The target is the succinoglycan biosynthesis protein ExoI, from the Sinorhizobium/Ensifer group.

Target sequence: MTRIKSAVAAGGRRAPHSARLGSASTRTIGAVLAALLMTHDAGAAEPIIGQASVIDGDTIEIAGERVQLNSVDAPEEWQVCLDERGADYRCGKESASALDAFLSASRPTRCEFAGRDRYGRFVGTCFRADGKDVNRWLIESGNAVDRDTDNKGLYASAQQTAKSNGAGIWRAQPEHACAARVGRVNRKPSC

Starting binder sequence: EEVSEEFFEIREEIKEALKGKDYDRARRLLRRMRRLLDKYPGEALYRFDPAWQLVYAVERYLGQ

A model of the two together, with the target as the first chain:
């Protein structure tokens, strides 16, 4: 995390350089470093199946392997949100609990490989044993938002349903969300 | 689209700053986030409602 900056500076070493200096097959070396590791990780594209533990509202762990839920953005574990009355509630914990209950109702969980994020983490689309789409359910129930917030998001219709129903994190009234924008300093802009 | 990417970048930096207890940096990042969301009020109103709740939560966290 942030201490990485200090450790890196204290180490006085750059991150390990690419190994292309070795027996370089040329321009593929940058991709080859990731690909050499990935050829032995080609199985990382295989589904991950098992009993899931919830880490937070968009991250689970199966058999020691962390899975980021594709196109899902849940409140942070420490996050509070505003409810329909403008009062605080612990939406991060609520989302994580909802995910846990949903997964527990139909085991095992199967996560299909959807890619890796910019940090190299396994990104998956996950399903319960009964076939229900975990990622879509989280968004449709208002426990997360579609990470691609334009109209082309993978779960745009599920998110619209959650919004229309005032589900989960969409329970807050517009005036309360606008009030959070105002802060201490500025006069309220048009909402 | 551009707003969404910048929002997520700033959010990740806020998370890192909070975990490292670098609260001065977190406050600077929060001001940057507020400017981003204020710049696009008509576009951001309902699309970024959870984004404003994040701002609210971080402000309460840091205001204590």
């Amino acid at each position: 995390m942030t201490r990485i900056k200090s450790a890196v500076a204290a180490g006085g070493r750059r991150a390990p350089h690419s190994a292309r200096l070795g027996s370089a097959s040329t321009r593929t070396i940058g991709a080859v470093l990731a690909a050499l590791l990935m050829t032995h990780d080609a199985g990382a594209a295989e589904p991950i199946i098992g009993q899931a533990s919830v880490i937070d509202g968009d991250t689970i762990e199966i058999a020691g392997e962390r899975v980021q839920l594709n196109s899902v953005d849940a409140p942070e574990e420490w996050q509070v949100c505003l409810d329909e009355r403008g009062a605080d509630y612990r939406c991060g914990k609520e989302s994580a609990s909802a995910l846990d209950a949903f997964l527990s109702a139909s085991r095992p969980t199967r996560c299909e490989f959807a890619g890796r994020d910019r940090y190299g983490r396994f990104v998956g689309t996950c399903f319960r044993a009964d076939g229900k789409d975990v990622n879509r359910w989280l968004i449709e129930s208002g426990n997360a938002v579609d990470r691609d917030t334009d109209n082309k998001g993978l779960y745009a219709s599920a998110q619209q349903t959650a919004k229309s129903n005032g589900a989960g994190i969409w329970r807050a009234q517009p005036e309360h969300a606008c009030a959070a924008r105002v802060g201490r300093v500025n006069r309220k802009p048009s909402c | 689209e551009e707003v969404s990417e910048e929002f997520f970048e700033i959010r990740e930096e806020i998370k890192e700053a909070l975990k490292g207890k670098d609260y001065d940096r977190a406050r600077r990042l929060l001001r940057r986030m507020r400017r981003l969301l204020d710049k696009y009020p008509g576009e951001a109103l309902y699309r970024f409602d959870p984004a404003w709740q994040l701002v609210y939560a971080v402000e309460r966290y840091l205001g204590q």

All structures and binding effects described here were predicted by computation, and none was measured.

The model indicated that A57R, in helix 3 of the binder, weakened the interface with the target. The mutation exchanged a methyl group for a long, positively charged side chain. Neither the starting binder nor the mutant could be placed reliably on the target, so the loss could not be traced to a contact. The starting binder remained the current lead.

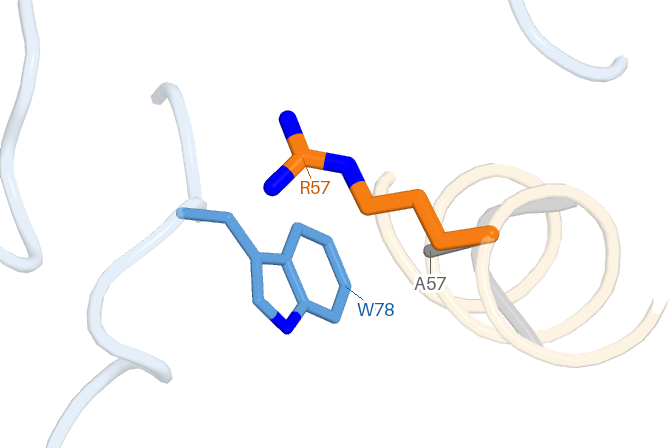
Binder mutation A57R near target W78, with the old binder laid onto the new pose, the old side chain in gray, the new one in orange and the target residue in blue. Each close-up shows one of several predicted models, with close polar atoms joined by dashes; some don't hold up in repeat predictions, and the text doesn't count them.

Grafting F8H onto the current lead left its predicted grip on the target about the same. This helix 1 position kept a flat aromatic ring, although a smaller and more polar one. The binding geometry was uncertain with either residue, and phenylalanine was retained.

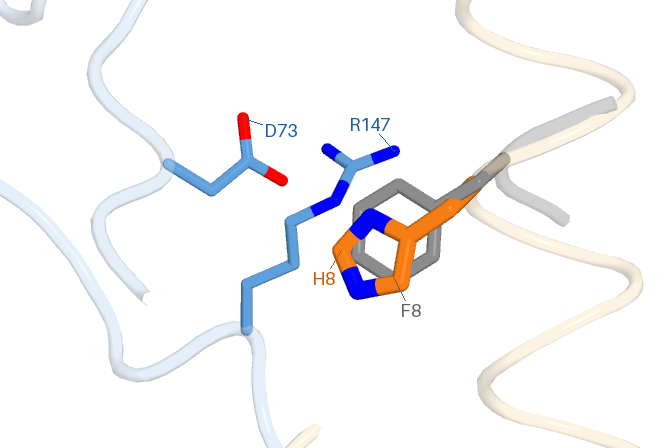
Binder mutation F8H with target D73 and R147.

After Q53A, in helix 3, the predicted affinity for the target was lower. Alanine lacks both the reach of glutamine and its hydrogen-bonding amide. Either might have mattered, but neither binder had a dependable pose from which to judge. Glutamine stayed.

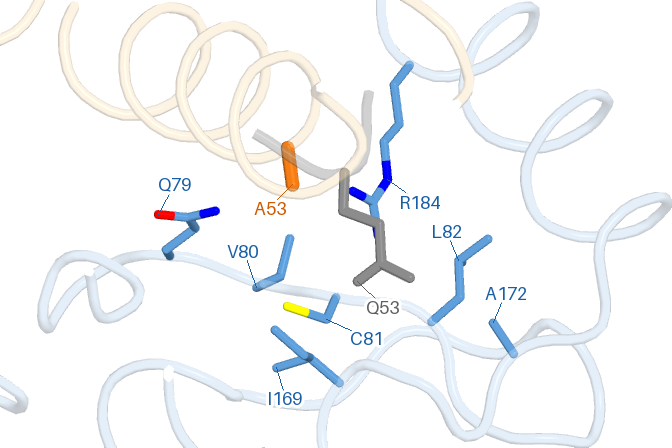
Binder mutation Q53A with target residues including Q79, V80, C81 and L82.

The computed verdict on A57L was that binding worsened. Again there was no trustworthy pose before or after the mutation. Because uncharged leucine had lost ground just as arginine had, added bulk seemed a likelier cause than charge alone, and the mutant was set aside.

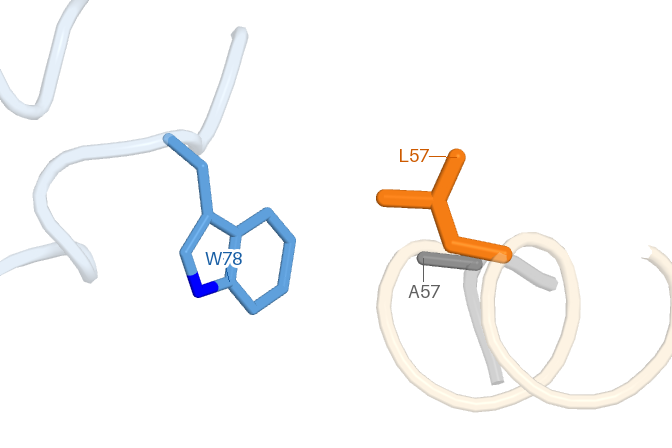
Binder mutation A57L near target W78, with the old binder laid onto the new pose.

According to the model, R11K in helix 1 strengthened the interface. The binder now took up a well-defined position, in which its K11 formed salt bridges with target D73 and E76 and lay against E76. Both arginine and lysine are positive, so the difference presumably came from shape: the compact ammonium group of lysine may have fitted this acidic pair better than the broad guanidinium group of arginine. The mutant became the current lead.

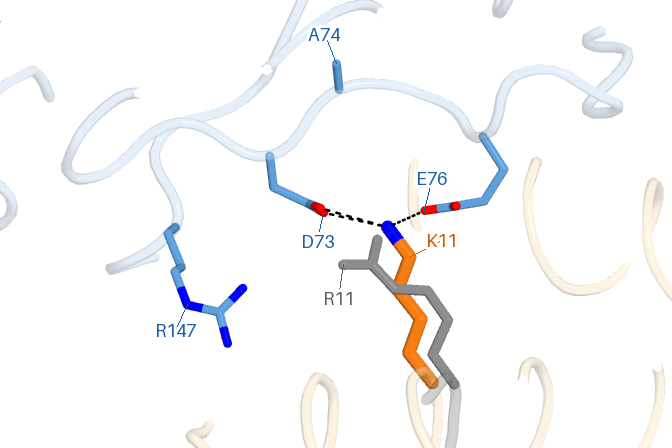
Binder mutation R11K with target D73, A74, E76 and R147.

Introducing F8E into the current lead greatly loosened its predicted grip. The ring of binder F8 had rested against target D73 and R147, whereas the glutamate mutant could no longer be positioned with confidence. The mutation removed a broad packing surface and would have brought a negative charge close to target D73, either of which could account for the loss. It was not kept.

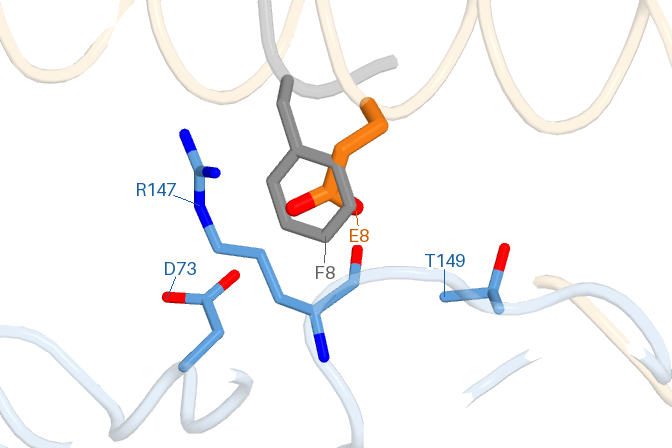
Binder mutation F8E with target D73, R147 and T149.

With R34E in helix 2, the expected affinity was essentially unchanged. Binder R34 had only grazed target R181, while E34 lay against target R184 in a shifted pose. Binder S4 gained a hydrogen bond to target T149, and binder F48 came to rest on the same threonine, but the salt bridge from binder D38 to target R181 was lost. These changes appeared to offset one another, and the current lead kept R34.

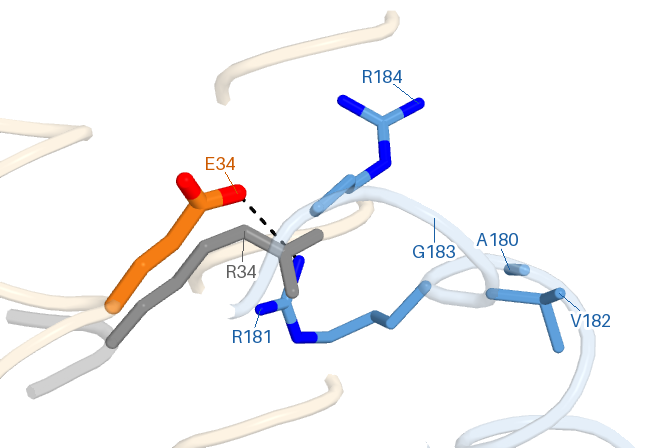
Binder mutation R34E with the target segment from A180 to R184.

For Y46S, in a loop of the binder, the verdict was improved predicted binding. The tyrosine had made only glancing contact with target P174, and the serine had no consistent partner, so local contacts did not explain the gain. The pose shifted, which suggested that removing a large ring might have let the binder settle more favorably. Y46S joined R11K in the current lead.

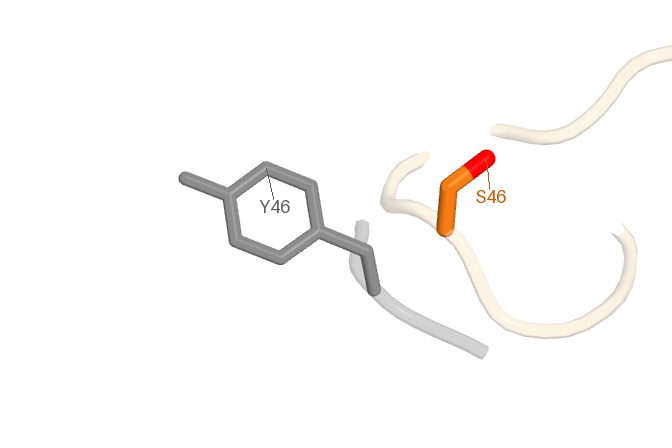
Binder mutation Y46S, with the old binder laid onto the new pose and no target residue near enough to be drawn.

In the model, A57V severely weakened the interface. Binder A57 had sat against Q79 and V80 in a loop of the target, and with valine the complex lost its well-defined pose. Valine adds only two methyl groups, but it branches next to the backbone and suits a helix less well than alanine. Taken with the arginine and leucine mutants, the result pointed to a close approach with little spare room. Alanine was retained.

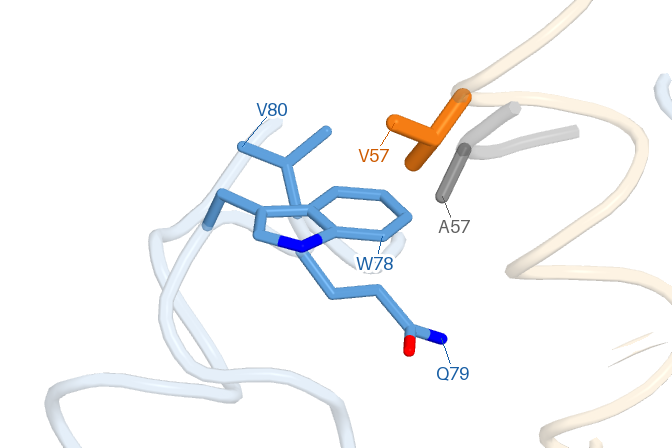
Binder mutation A57V with target W78, Q79 and V80.

Placing S4A in helix 1 of the current lead loosened its computed hold on the target. Binder S4 had formed a hydrogen bond with target T149; alanine still touched that residue but had no hydroxyl to offer. The pose moved, and binder P50 gained a contact with target I169, apparently too little to make up for the lost polar interaction. The mutation was dropped.

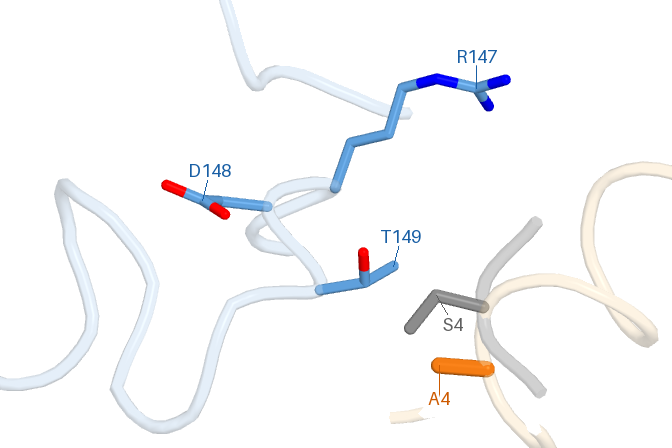
Binder mutation S4A with target R147, D148 and T149.

After R60H, in helix 3, the modelled affinity fell. Binder R60 had formed a salt bridge with target D88. Histidine made a hydrogen bond to the same aspartate and lay against target V80, but it is shorter than arginine and mostly uncharged at neutral pH. The aspartate therefore seemed better served by a fully charged partner, and R60 stayed.

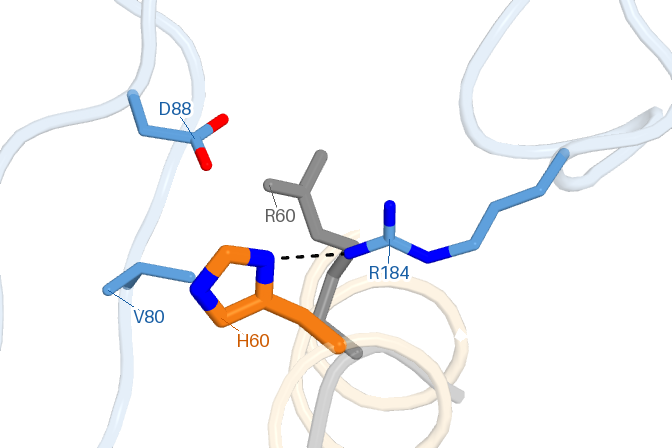
Binder mutation R60H with target V80, D88 and R184.

The computed verdict on R47F, in the binder loop next to S46, was a large improvement in binding. Arginine had found no lasting contact, whereas phenylalanine packed against target V145, a nonpolar partner suited to its ring. The pose also shifted, so that binder S46 formed a hydrogen bond with target Q159, binder F48 met target R181 and binder P50 met target I169. The benefit probably reflected both the new hydrophobic contact and the reseating of its neighbors. The R11K/Y46S/R47F mutant became the current lead.

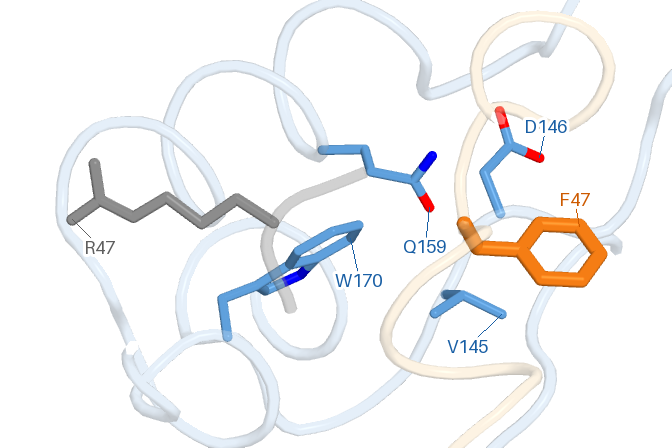
Binder mutation R47F with target V145, D146, Q159 and W170, the old binder being laid onto the new pose.

The model predicted a much weaker interface for A57F. Phenylalanine kept the contacts of alanine with target Q79 and V80 and also reached target W78, while binder L54 gained a contact with target Q79. However, binder Y56 lost both its packing and its hydrogen bond with target D88, and binder S46 lost its hydrogen bond to target Q159. The larger side chain seemed to be accommodated only at the expense of the fit elsewhere, and it was not carried forward.

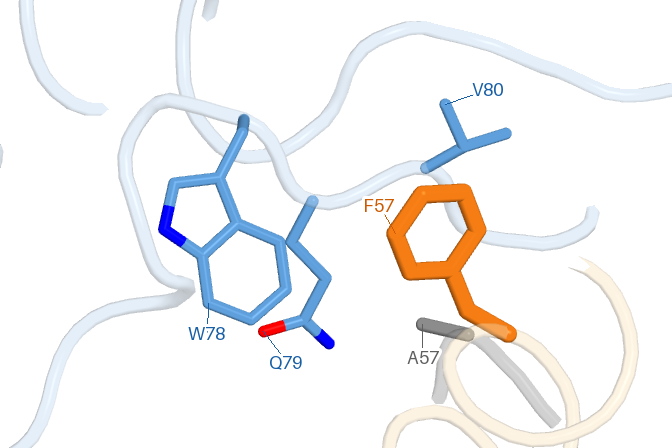
Binder mutation A57F with target W78, Q79 and V80.

Grafting F8R onto the current lead sharply loosened its predicted grip. Where binder F8 had lain against target D73 and R147, arginine left the pose unresolved. A positive charge might complement the target's aspartate, but it would also approach the target's arginine. Since side chains of both charges had now fared badly, the loss of the flat ring was the simplest shared explanation, consistent with the earlier tolerance of histidine. Phenylalanine remained.

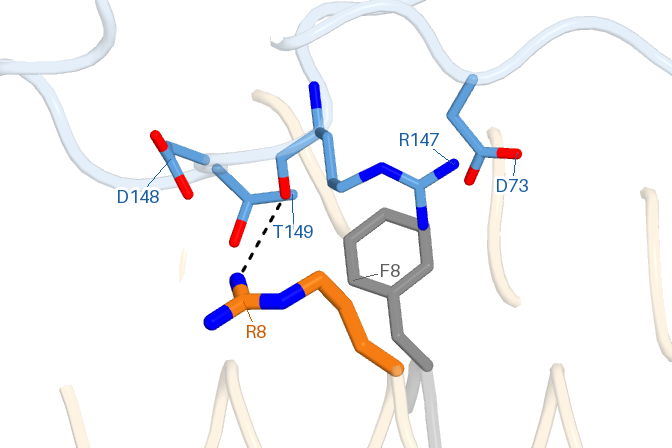
Binder mutation F8R with target D73, R147, D148 and T149.

Following E16G, in helix 1, the predicted affinity was about the same. Binder E16 had merely brushed target R118 and Y119, and glycine made no persistent contact. The glutamate thus appeared to contribute little, and even the tendency of glycine to destabilize helices brought no evident penalty. The current lead was unchanged.

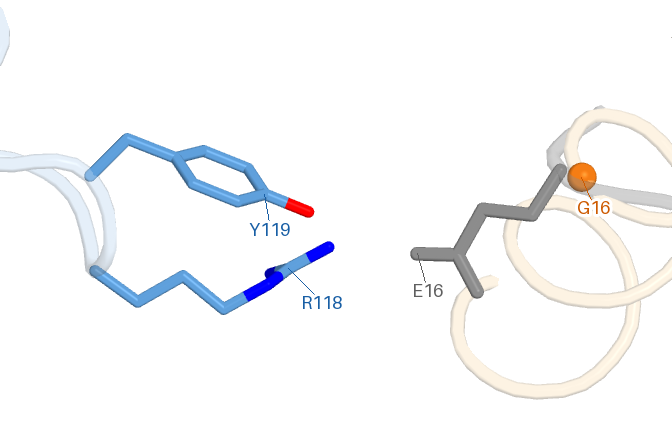
Binder mutation E16G with target R118 and Y119.

For F8E, now made in the R11K/Y46S/R47F background, the verdict was far worse predicted binding. As before, the packing of binder F8 against target D73 and R147 gave way to a complex with no reliable geometry. The remodelled binder loop evidently could not compensate for this change in helix 1, and the mutation was discarded.

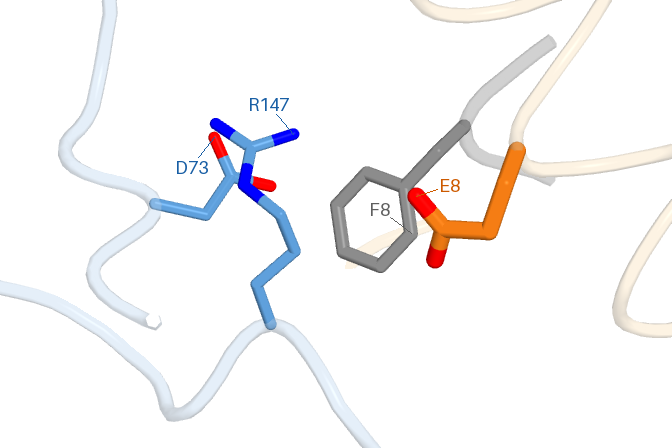
Binder mutation F8E with target D73 and R147.

The best design of the series was R11K/Y46S/R47F, which had a confidently modelled interface and ranked far above the starting binder in predicted binding.

Final binder sequence: EEVSEEFFEIKEEIKEALKGKDYDRARRLLRRMRRLLDKYPGEALSFFDPAWQLVYAVERYLGQ

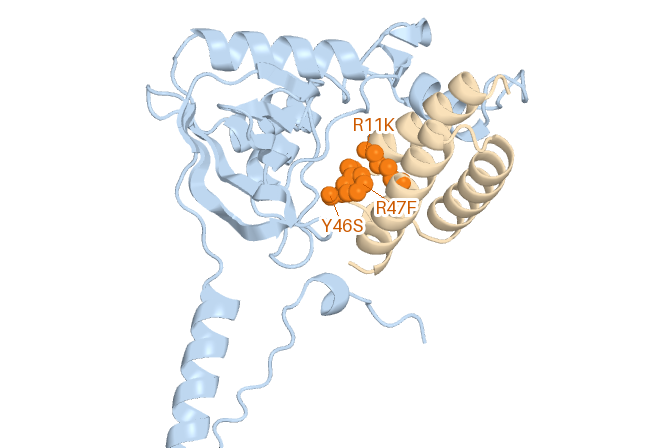
The whole final complex, with the target in pale blue, the binder in pale orange and the side chains that differ from the start as orange spheres.

Along helix 1 of the binder, the predictions favored lysine at position 11, paired with target D73 and E76, and an aromatic ring at position 8, against target D73 and R147. Serine was preferred to alanine at position 4, although in the final complex it simply rested on target T149 without the earlier hydrogen bond. In the binder loop, the predictions favored a small polar serine at position 46, near target Q159, and a hydrophobic phenylalanine at position 47, on target V145.

In helix 3, they favored alanine at position 57, against target Q79 and V80, and arginine at position 60, paired with target D88. Glutamine was preferred to alanine at position 53, where in the final complex it lay against target C81 and L82 and formed a hydrogen bond to the L82 backbone. Other modelled contacts were never tested by mutation: binder L18, V58 and Y61 gathered around target W78, binder P50 lay against target V145, I169 and W170, and binder K15 formed a salt bridge with target E76.

The mutations tried at binder positions 16 and 34 made little difference. The predictions disfavored trading the arginine at position 60 for histidine, and they weighed most heavily against a charged residue of either sign at position 8 and against enlarging the alanine at position 57, even when the larger side chain made new contacts of its own.